The target is the ribonuclease P protein component from Actinomycetota: MLAAPSRLRQSADFQQTVRQGVRAGRPHLVVHLLFRQVEEPARIGFTVGAQVGGSVTRHRVTRQLRALSQPLLRTLPAGTNVVVRALPNAATVGFQTLAAELPEALSSALRKAQR

The starting binder is a nanobody (VHH) of 124 residues: EVQLVESGGGLVQPGGSLRLSCAASGFLIKDVVSIGWVRRAPGKGEELVARLWVAFDFTSYADSVKGRFTISADISKNTAYLQMNSLRVEDTAVYYCAKSSRSPSPRSLLFDYWGQGTLVTVSS

The two are predicted to dock like this:
């Protein structure tokens, strides 16, 4: 479970990350990333919309992404805000597929944001 | 026991190249948050030269070395590297490999453990 300071839940910060951040996509998820150059812990928010499936399915996908993000959150550079968006087909794959895609998307987004 | 052992330093002419190695033991490089190279020239403070966030293959460099130096890691050999090209006299320093298990800012000098260093001398 992500600690409250690590969650990107405020509407303004969430929207800023999506609108102003860089994006990097993988087949089942998209990462939006904004590097703020501050000495604050990294924060991660999630978007799992109705296009992914019904309530049970969306809950499962959200739980999977949250669990995958916990160890990655501790390794992200300070000042990094991230929104992970599940694509409609995210529920059709297993945990290991998402586990491979998320770090790769974050790596790509970080390289783009550093520019 | 945690160890970082640097090697590959030496005397090189300006414009030359060196590759520093940092062999890790007592832990796996794949499990650390970041590896950094820090240099200390006589009479100067510590300068973070390069940092690699291992999980993301994300790197950061000091402006003074950007474009000339490359940090990397070989997980199978449990070794990090600093490729130094187009060396200049002002690159002369003791170079330290260091690791961190915390999520630092790119410019942070907070490291859990430092190696003993390897001397690089750039002189004509």

The site combines target helix residues, including T75, S107, L110 and Q114, with the L76 to A78 loop, strand residue F35 and loop residue E39. The binder's CDR2 loop initially lays W53, F56 and F58 against the helices and target P77. Its CDR3 touches target F35 and hydrogen-bonds to E39 and the backbone around L76. Numbering is sequential along each chain, with no antibody scheme applied. All structures and binding effects described here are computed, not measured.

Each candidate is made from, and compared with, the parent, meaning the best design so far. Mutations always refer to the binder.

How does D57G alter the way the binder recognises the target?

Prediction: Recognition worsens. In the parent, D57 of CDR2 only grazes target R111, yet the glycine candidate cannot be placed reliably on the target. So slight a contact hardly explains this; glycine may instead loosen the loop between binder F56 and F58. D57 stays.

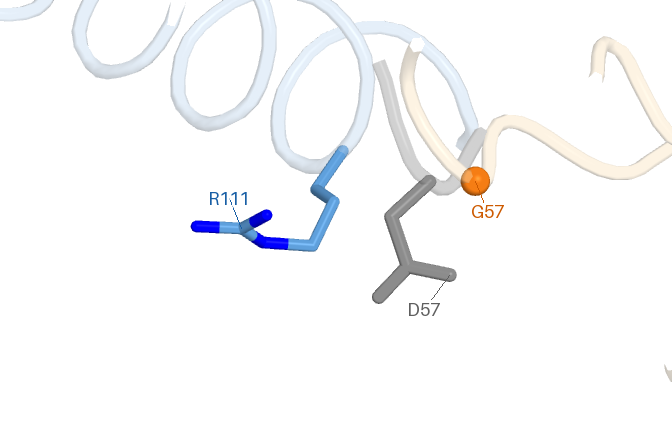
D57G beside target R111, with the old side chain in gray, the new one in orange and target residues in blue. Dashes in these pictures mark polar contacts in a single prediction; the text goes by what most predictions agree on, which may be fewer bonds.

Is binding to the target enhanced by the F58S candidate?

Prediction: No, it is diminished. F58 in CDR2 rests against target P77, L110 and Q114, and with serine no dependable binding arrangement emerges. A small polar side chain probably cannot cover the largely nonpolar surface that the ring occupies. The parent keeps F58.

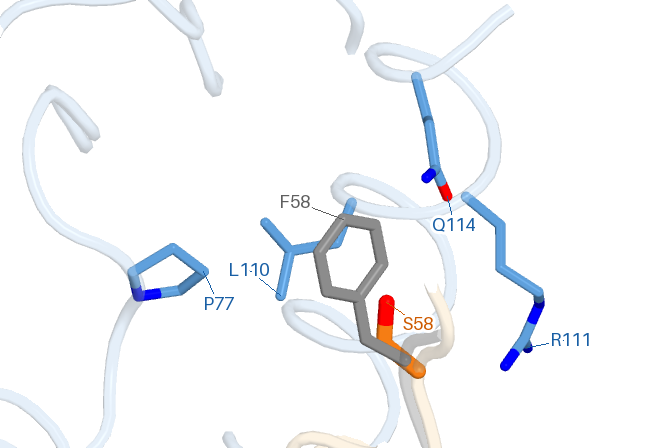
F58S, with the candidate laid onto the parent's pose, near target P77, L110, R111 and Q114.

Does the combination of V32I, F56L and L110Y leave binding intact?

Prediction: Yes, and it improves it. Binder positions 32 in CDR1 and 110 in CDR3 make no lasting target contact before or after. In CDR2, L56 retains the phenylalanine's contacts with target T75, L76 and L110, drops L106, and trades packing against S107 for a backbone hydrogen bond. Binder A55 replaces V33 against target T75, while binder P106 reaches target P77.

Leucine may let the loop settle differently, but the gain cannot be assigned to any one mutation. All three pass into the new parent.

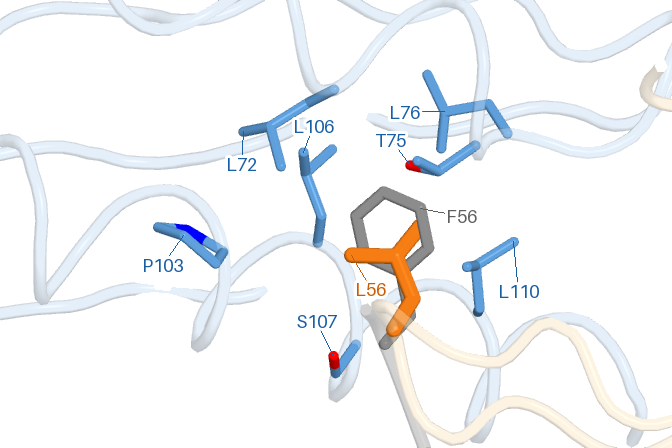
F56L among target L72, T75, L76, P103, L106, S107 and L110.

How does A55Y change recognition of the target?

Prediction: Recognition improves. A55 in CDR2 touches only target T75, whereas tyrosine extends to L72 and P103 as well. Its binder neighbour L56 also picks up target P103 and L106. Fuller coverage of the helical surface than alanine can offer is a plausible reason. Y55 is carried forward.

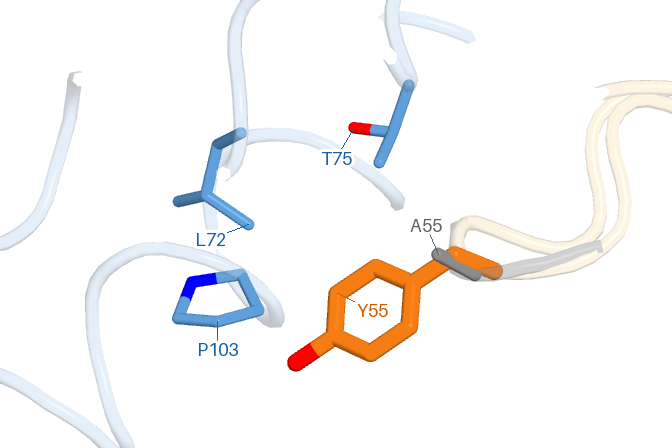
A55Y beside target L72, T75 and P103.

Does Y55V enhance binding to the target?

Prediction: No, binding is essentially unaltered. Valine keeps the contact with target T75 but gives up L72 and P103, so the tyrosine's longer reach cannot fully explain its advantage over alanine. Perhaps either side chain fits against T75 better than a lone methyl group does. The parent retains Y55.

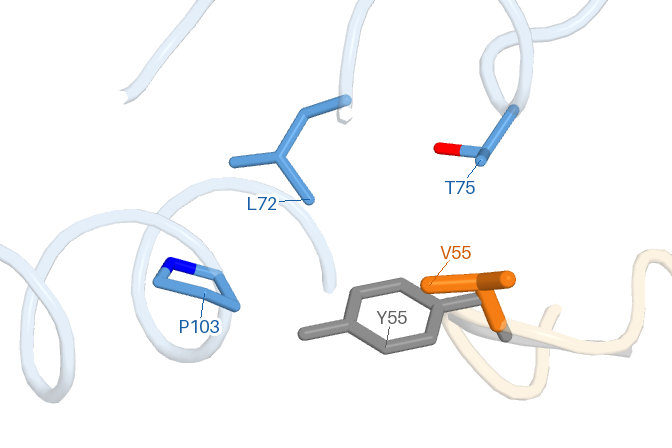
Y55V beside target L72, T75 and P103.

Does Y55W leave binding intact?

Prediction: No, it impairs binding severely. Tryptophan meets target T75 but loses L72 and P103. The disturbance spreads: binder L56 loses target P103 and L106, and binder F58 loses target F35. New contacts from F58 to target R111 and from binder S103 to target T75 do not compensate.

Since valine also lacks the tyrosine's reach at little cost, the likelier problem is that the bulky indole shifts neighbouring residues. Y55 remains.

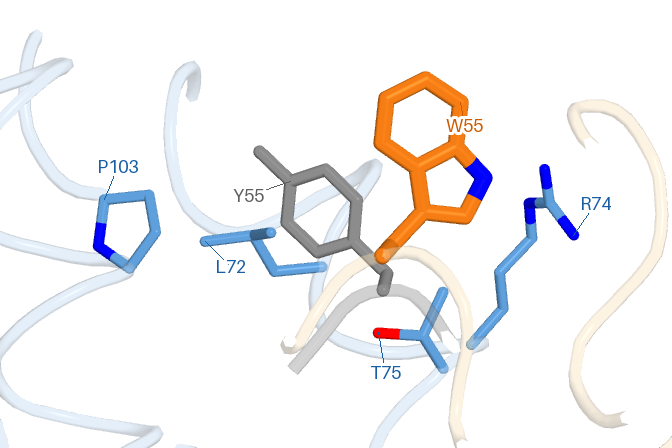
Y55W beside target L72, R74, T75 and P103.

What does S105G do to recognition of the target?

Prediction: Recognition is about the same. S105 in CDR3 hydrogen-bonds to target E39 through both backbone and side chain, and glycine preserves only the backbone bond. The hydroxyl therefore seems to add little, perhaps because water can satisfy the glutamate equally well. The parent keeps S105.

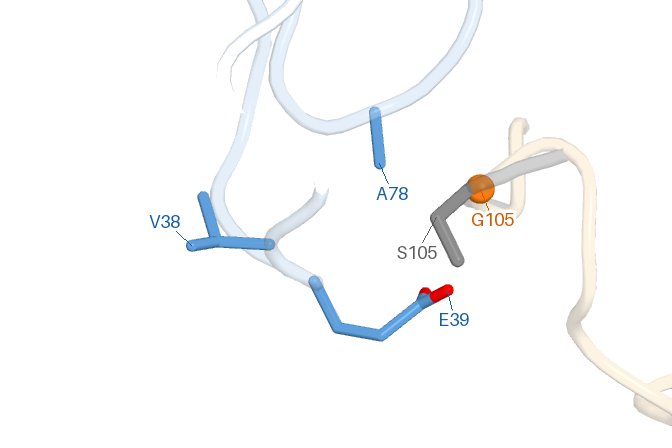
S105G near target V38, E39 and A78.

Is binding enhanced in the candidate carrying F58V, T59L and S108H?

Prediction: No, it is greatly diminished. In the parent, F58 lies against target F35, P77, L110 and Q114, the backbone of T59 bonds to target Q114, and S108 in CDR3 just brushes target E39. The candidate finds no convincing position on the target. Loss of the ring is a reasonable suspect given F58S, but the mutations are not separated here. None is kept.

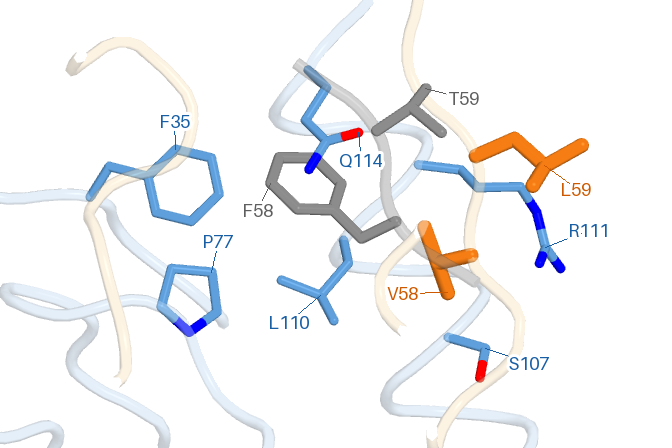
F58V and T59L near target F35, P77, S107, L110, R111 and Q114.

Does P106V preserve binding?

Prediction: Yes, and it improves it. In the parent, P106 of CDR3 contacts target P77; valine holds that contact and adds target F35. Its branched, nonpolar side chain appears well suited to bridging these rings, which binder F58 also touches. V106 joins the parent.

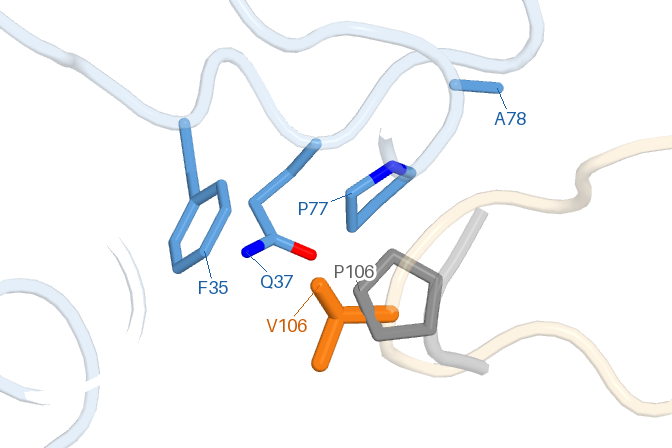
P106V near target F35, Q37, P77 and A78.

How does R107Y affect the way the binder recognises the target?

Prediction: Recognition worsens. R107 in CDR3 makes only glancing contact with target Q37, while tyrosine settles against it. The added contact does not explain the decline, though accommodating a rigid ring there may cost the loop more than it gains. The parent is unchanged.

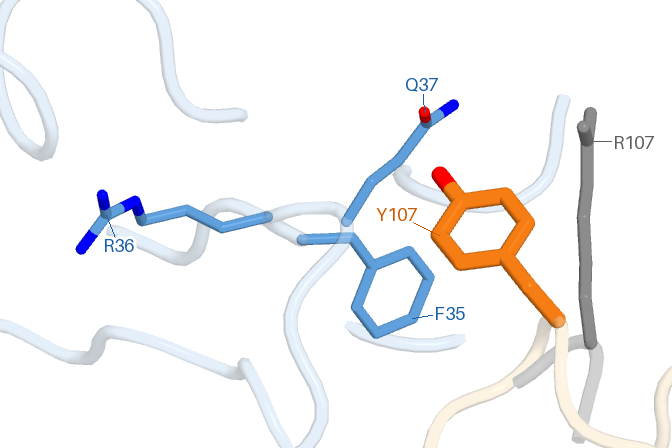
R107Y near target F35, R36 and Q37.

Is binding to the target enhanced by L56Q?

Prediction: No, it is diminished. Binder L56 sits against target L76, P103 and L110, with a backbone hydrogen bond to S107. Glutamine keeps L76 and L110, adds packing with T75 and hydrogen-bonds to T75 and S107, but loses P103 and the backbone bond. Its new bonds may not repay the cost of stripping water from a flexible amide among leucines. L56 stays.

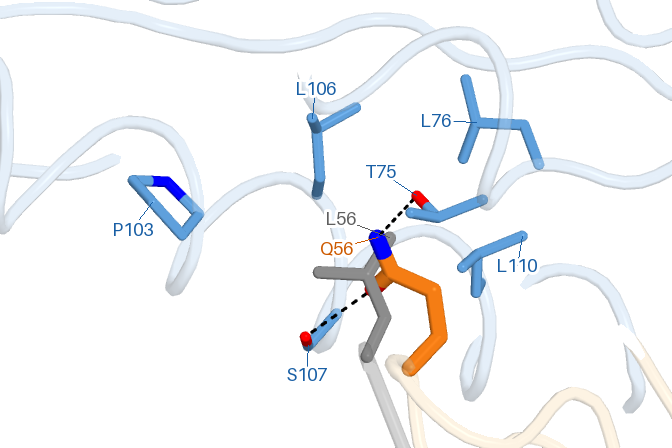
L56Q among target T75, L76, P103, L106, S107 and L110.

Does L56H leave binding intact?

Prediction: Yes, essentially untouched. Like glutamine, histidine loses target P103 and hydrogen-bonds to T75 and S107. However, it packs more broadly, across target T75, L76, L106, S107 and L110, and makes a backbone hydrogen bond to R111. Binder Y55 meanwhile picks up target P103. A polar residue thus seems tolerable here if it fills the space well. With no clear gain, the parent keeps L56.

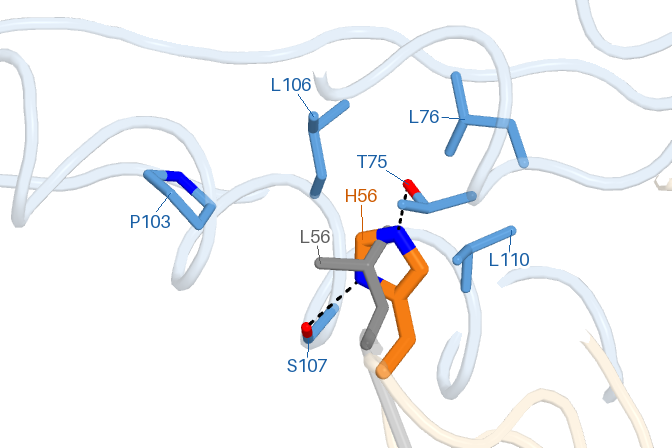
L56H among target T75, L76, P103, L106, S107 and L110.

How does W53Q alter recognition of the target?

Prediction: Recognition worsens sharply. W53 in CDR2 lies against target P77, and the glutamine candidate has no trustworthy bound arrangement. Aromatic faces pair well with proline rings, an interaction that glutamine probably cannot replace. The tryptophan may also support the shape of its own loop. W53 is retained.

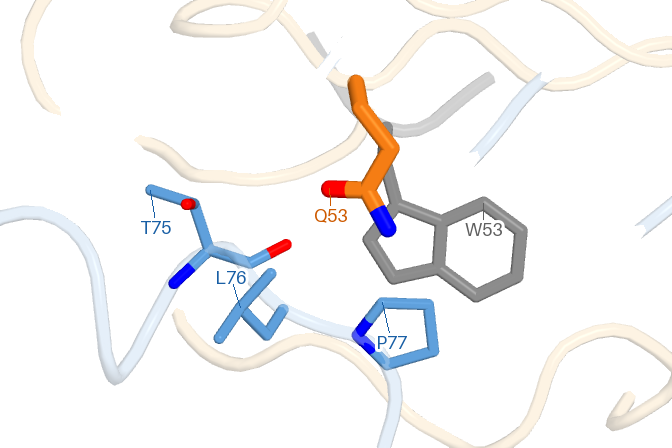
W53Q beside target T75, L76 and P77.

Does the R107G candidate show enhanced binding?

Prediction: Yes, binding is enhanced. The arginine only skims target Q37, and glycine makes no persistent target contact, so no new interaction accounts for the gain. Taken with R107Y, the result suggests that bulk is unhelpful here, or that glycine lets CDR3 adopt a more comfortable backbone shape. G107 is carried forward.

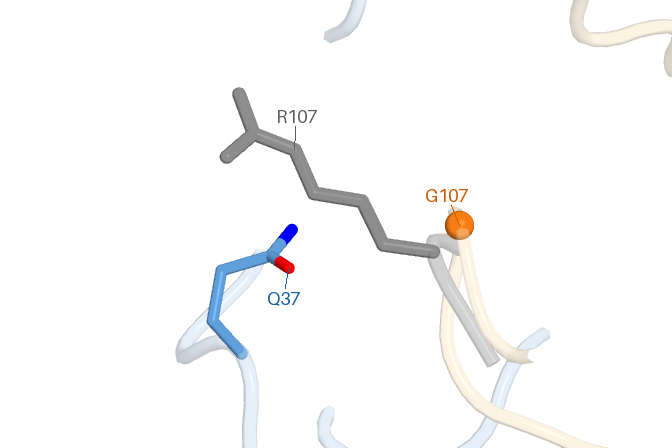
R107G near target Q37.

Is binding preserved with F58L?

Prediction: No, it is badly impaired. Leucine still reaches target L110 and Q114 but loses the phenylalanine's contacts with F35 and P77. Binder L56 exchanges target P103 for T75, and new hydrogen bonds from binder S103 to the target backbone at T75 and A78 do not make up the difference. Being nonpolar is apparently insufficient at position 58, where the ring seems needed to span the patch. F58 stays.

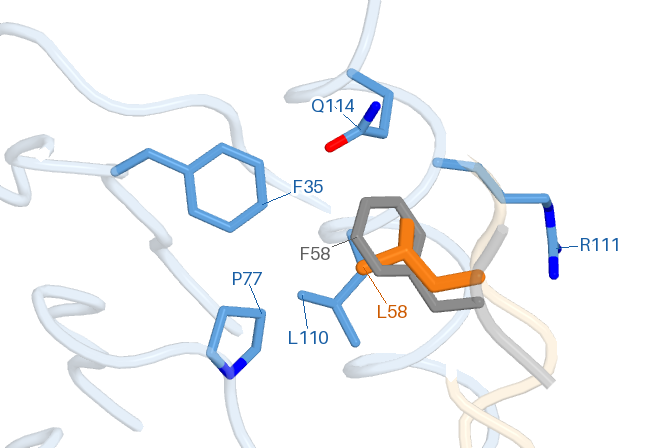
F58L near target F35, P77, L110, R111 and Q114.

How do V33D, W53L and P104F together alter recognition?

Prediction: Recognition becomes far worse. In the parent, V33 of CDR1 lightly touches target R74, W53 covers target P77, and P104 of CDR3 shares a backbone hydrogen bond with target A78. The candidate cannot be positioned with confidence, so nothing supports a salt bridge from the new aspartate to R74. Losing tryptophan may contribute, as W53Q suggests, but either other mutation could also do harm. All three are dropped.

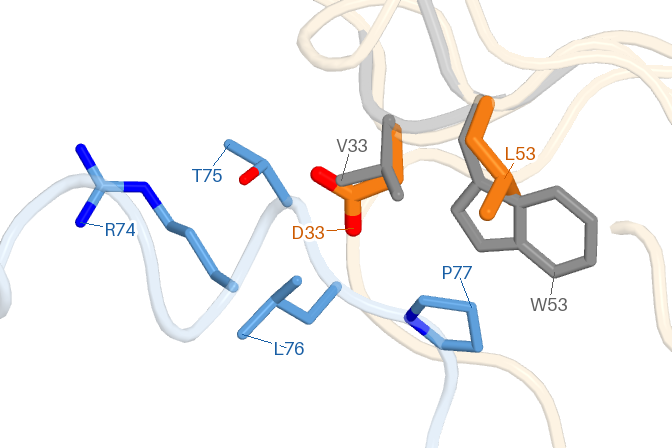
W53L and V33D, with the candidate laid onto the parent's pose, near target R74, T75, L76 and P77.

Is binding to the target enhanced by the L56T candidate?

Prediction: No, it is much diminished. Binder L56 contacts target P103 and L110 and makes a backbone hydrogen bond to S107. Threonine touches T75 and L110 but loses P103 and that bond, while binder Y55 loses target L72. Shorter than leucine, histidine or glutamine, and branched close to the backbone, threonine probably fills this space poorly. The parent keeps L56.

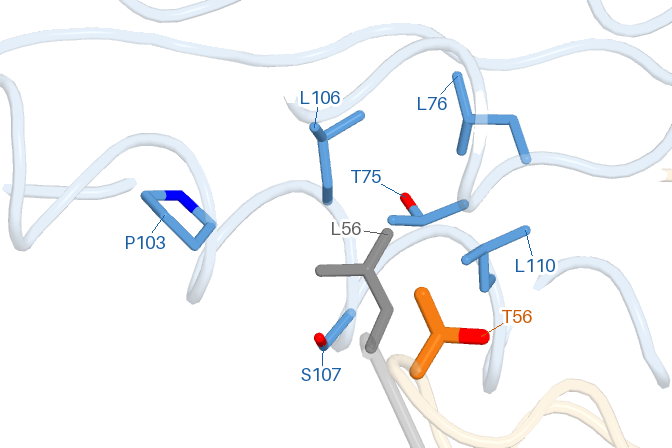
L56T among target T75, L76, P103, L106, S107 and L110.

The best design overall carries V32I, A55Y, F56L, P106V, R107G and L110Y. It is predicted to bind far better than the starting nanobody, and its interface is modelled with confidence.

Its sequence is: EVQLVESGGGLVQPGGSLRLSCAASGFLIKDIVSIGWVRRAPGKGEELVARLWVYLDFTSYADSVKGRFTISADISKNTAYLQMNSLRVEDTAVYYCAKSSRSPSVGSLYFDYWGQGTLVTVSS

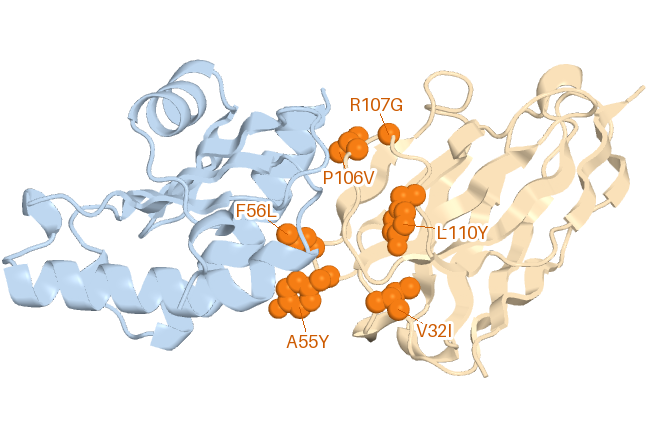
The whole final complex, with the target in pale blue, the binder in pale orange and side chains that differ from the start as orange spheres.

Against this target, the predictions favor a largely nonpolar CDR2 surface, with W53 on target P77 and F58 spanning target F35, P77, L110 and Q114. Binder position 56 suits leucine against target P103 and L110, with histidine a comparable alternative. Position 55 takes tyrosine or valine against target T75.

In CDR3, they favor valine at 106, bridging target F35 and P77, followed by glycine at 107. Hydrogen bonds involving backbone atoms complete the modelled interface, joining binder T59, S103, P104 and S105 to target Q114, L76, A78 and E39, respectively. The S105 hydroxyl appears dispensable.

The predictions argue against replacing the aromatic rings at binder positions 53 and 58 with smaller side chains, and against tryptophan at 55, glutamine or threonine at 56, glycine at 57 and tyrosine at 107. Extra hydrogen bonds or contacts alone do not ensure better predicted binding; a close fit around target P77 and the neighbouring helices appears to matter more.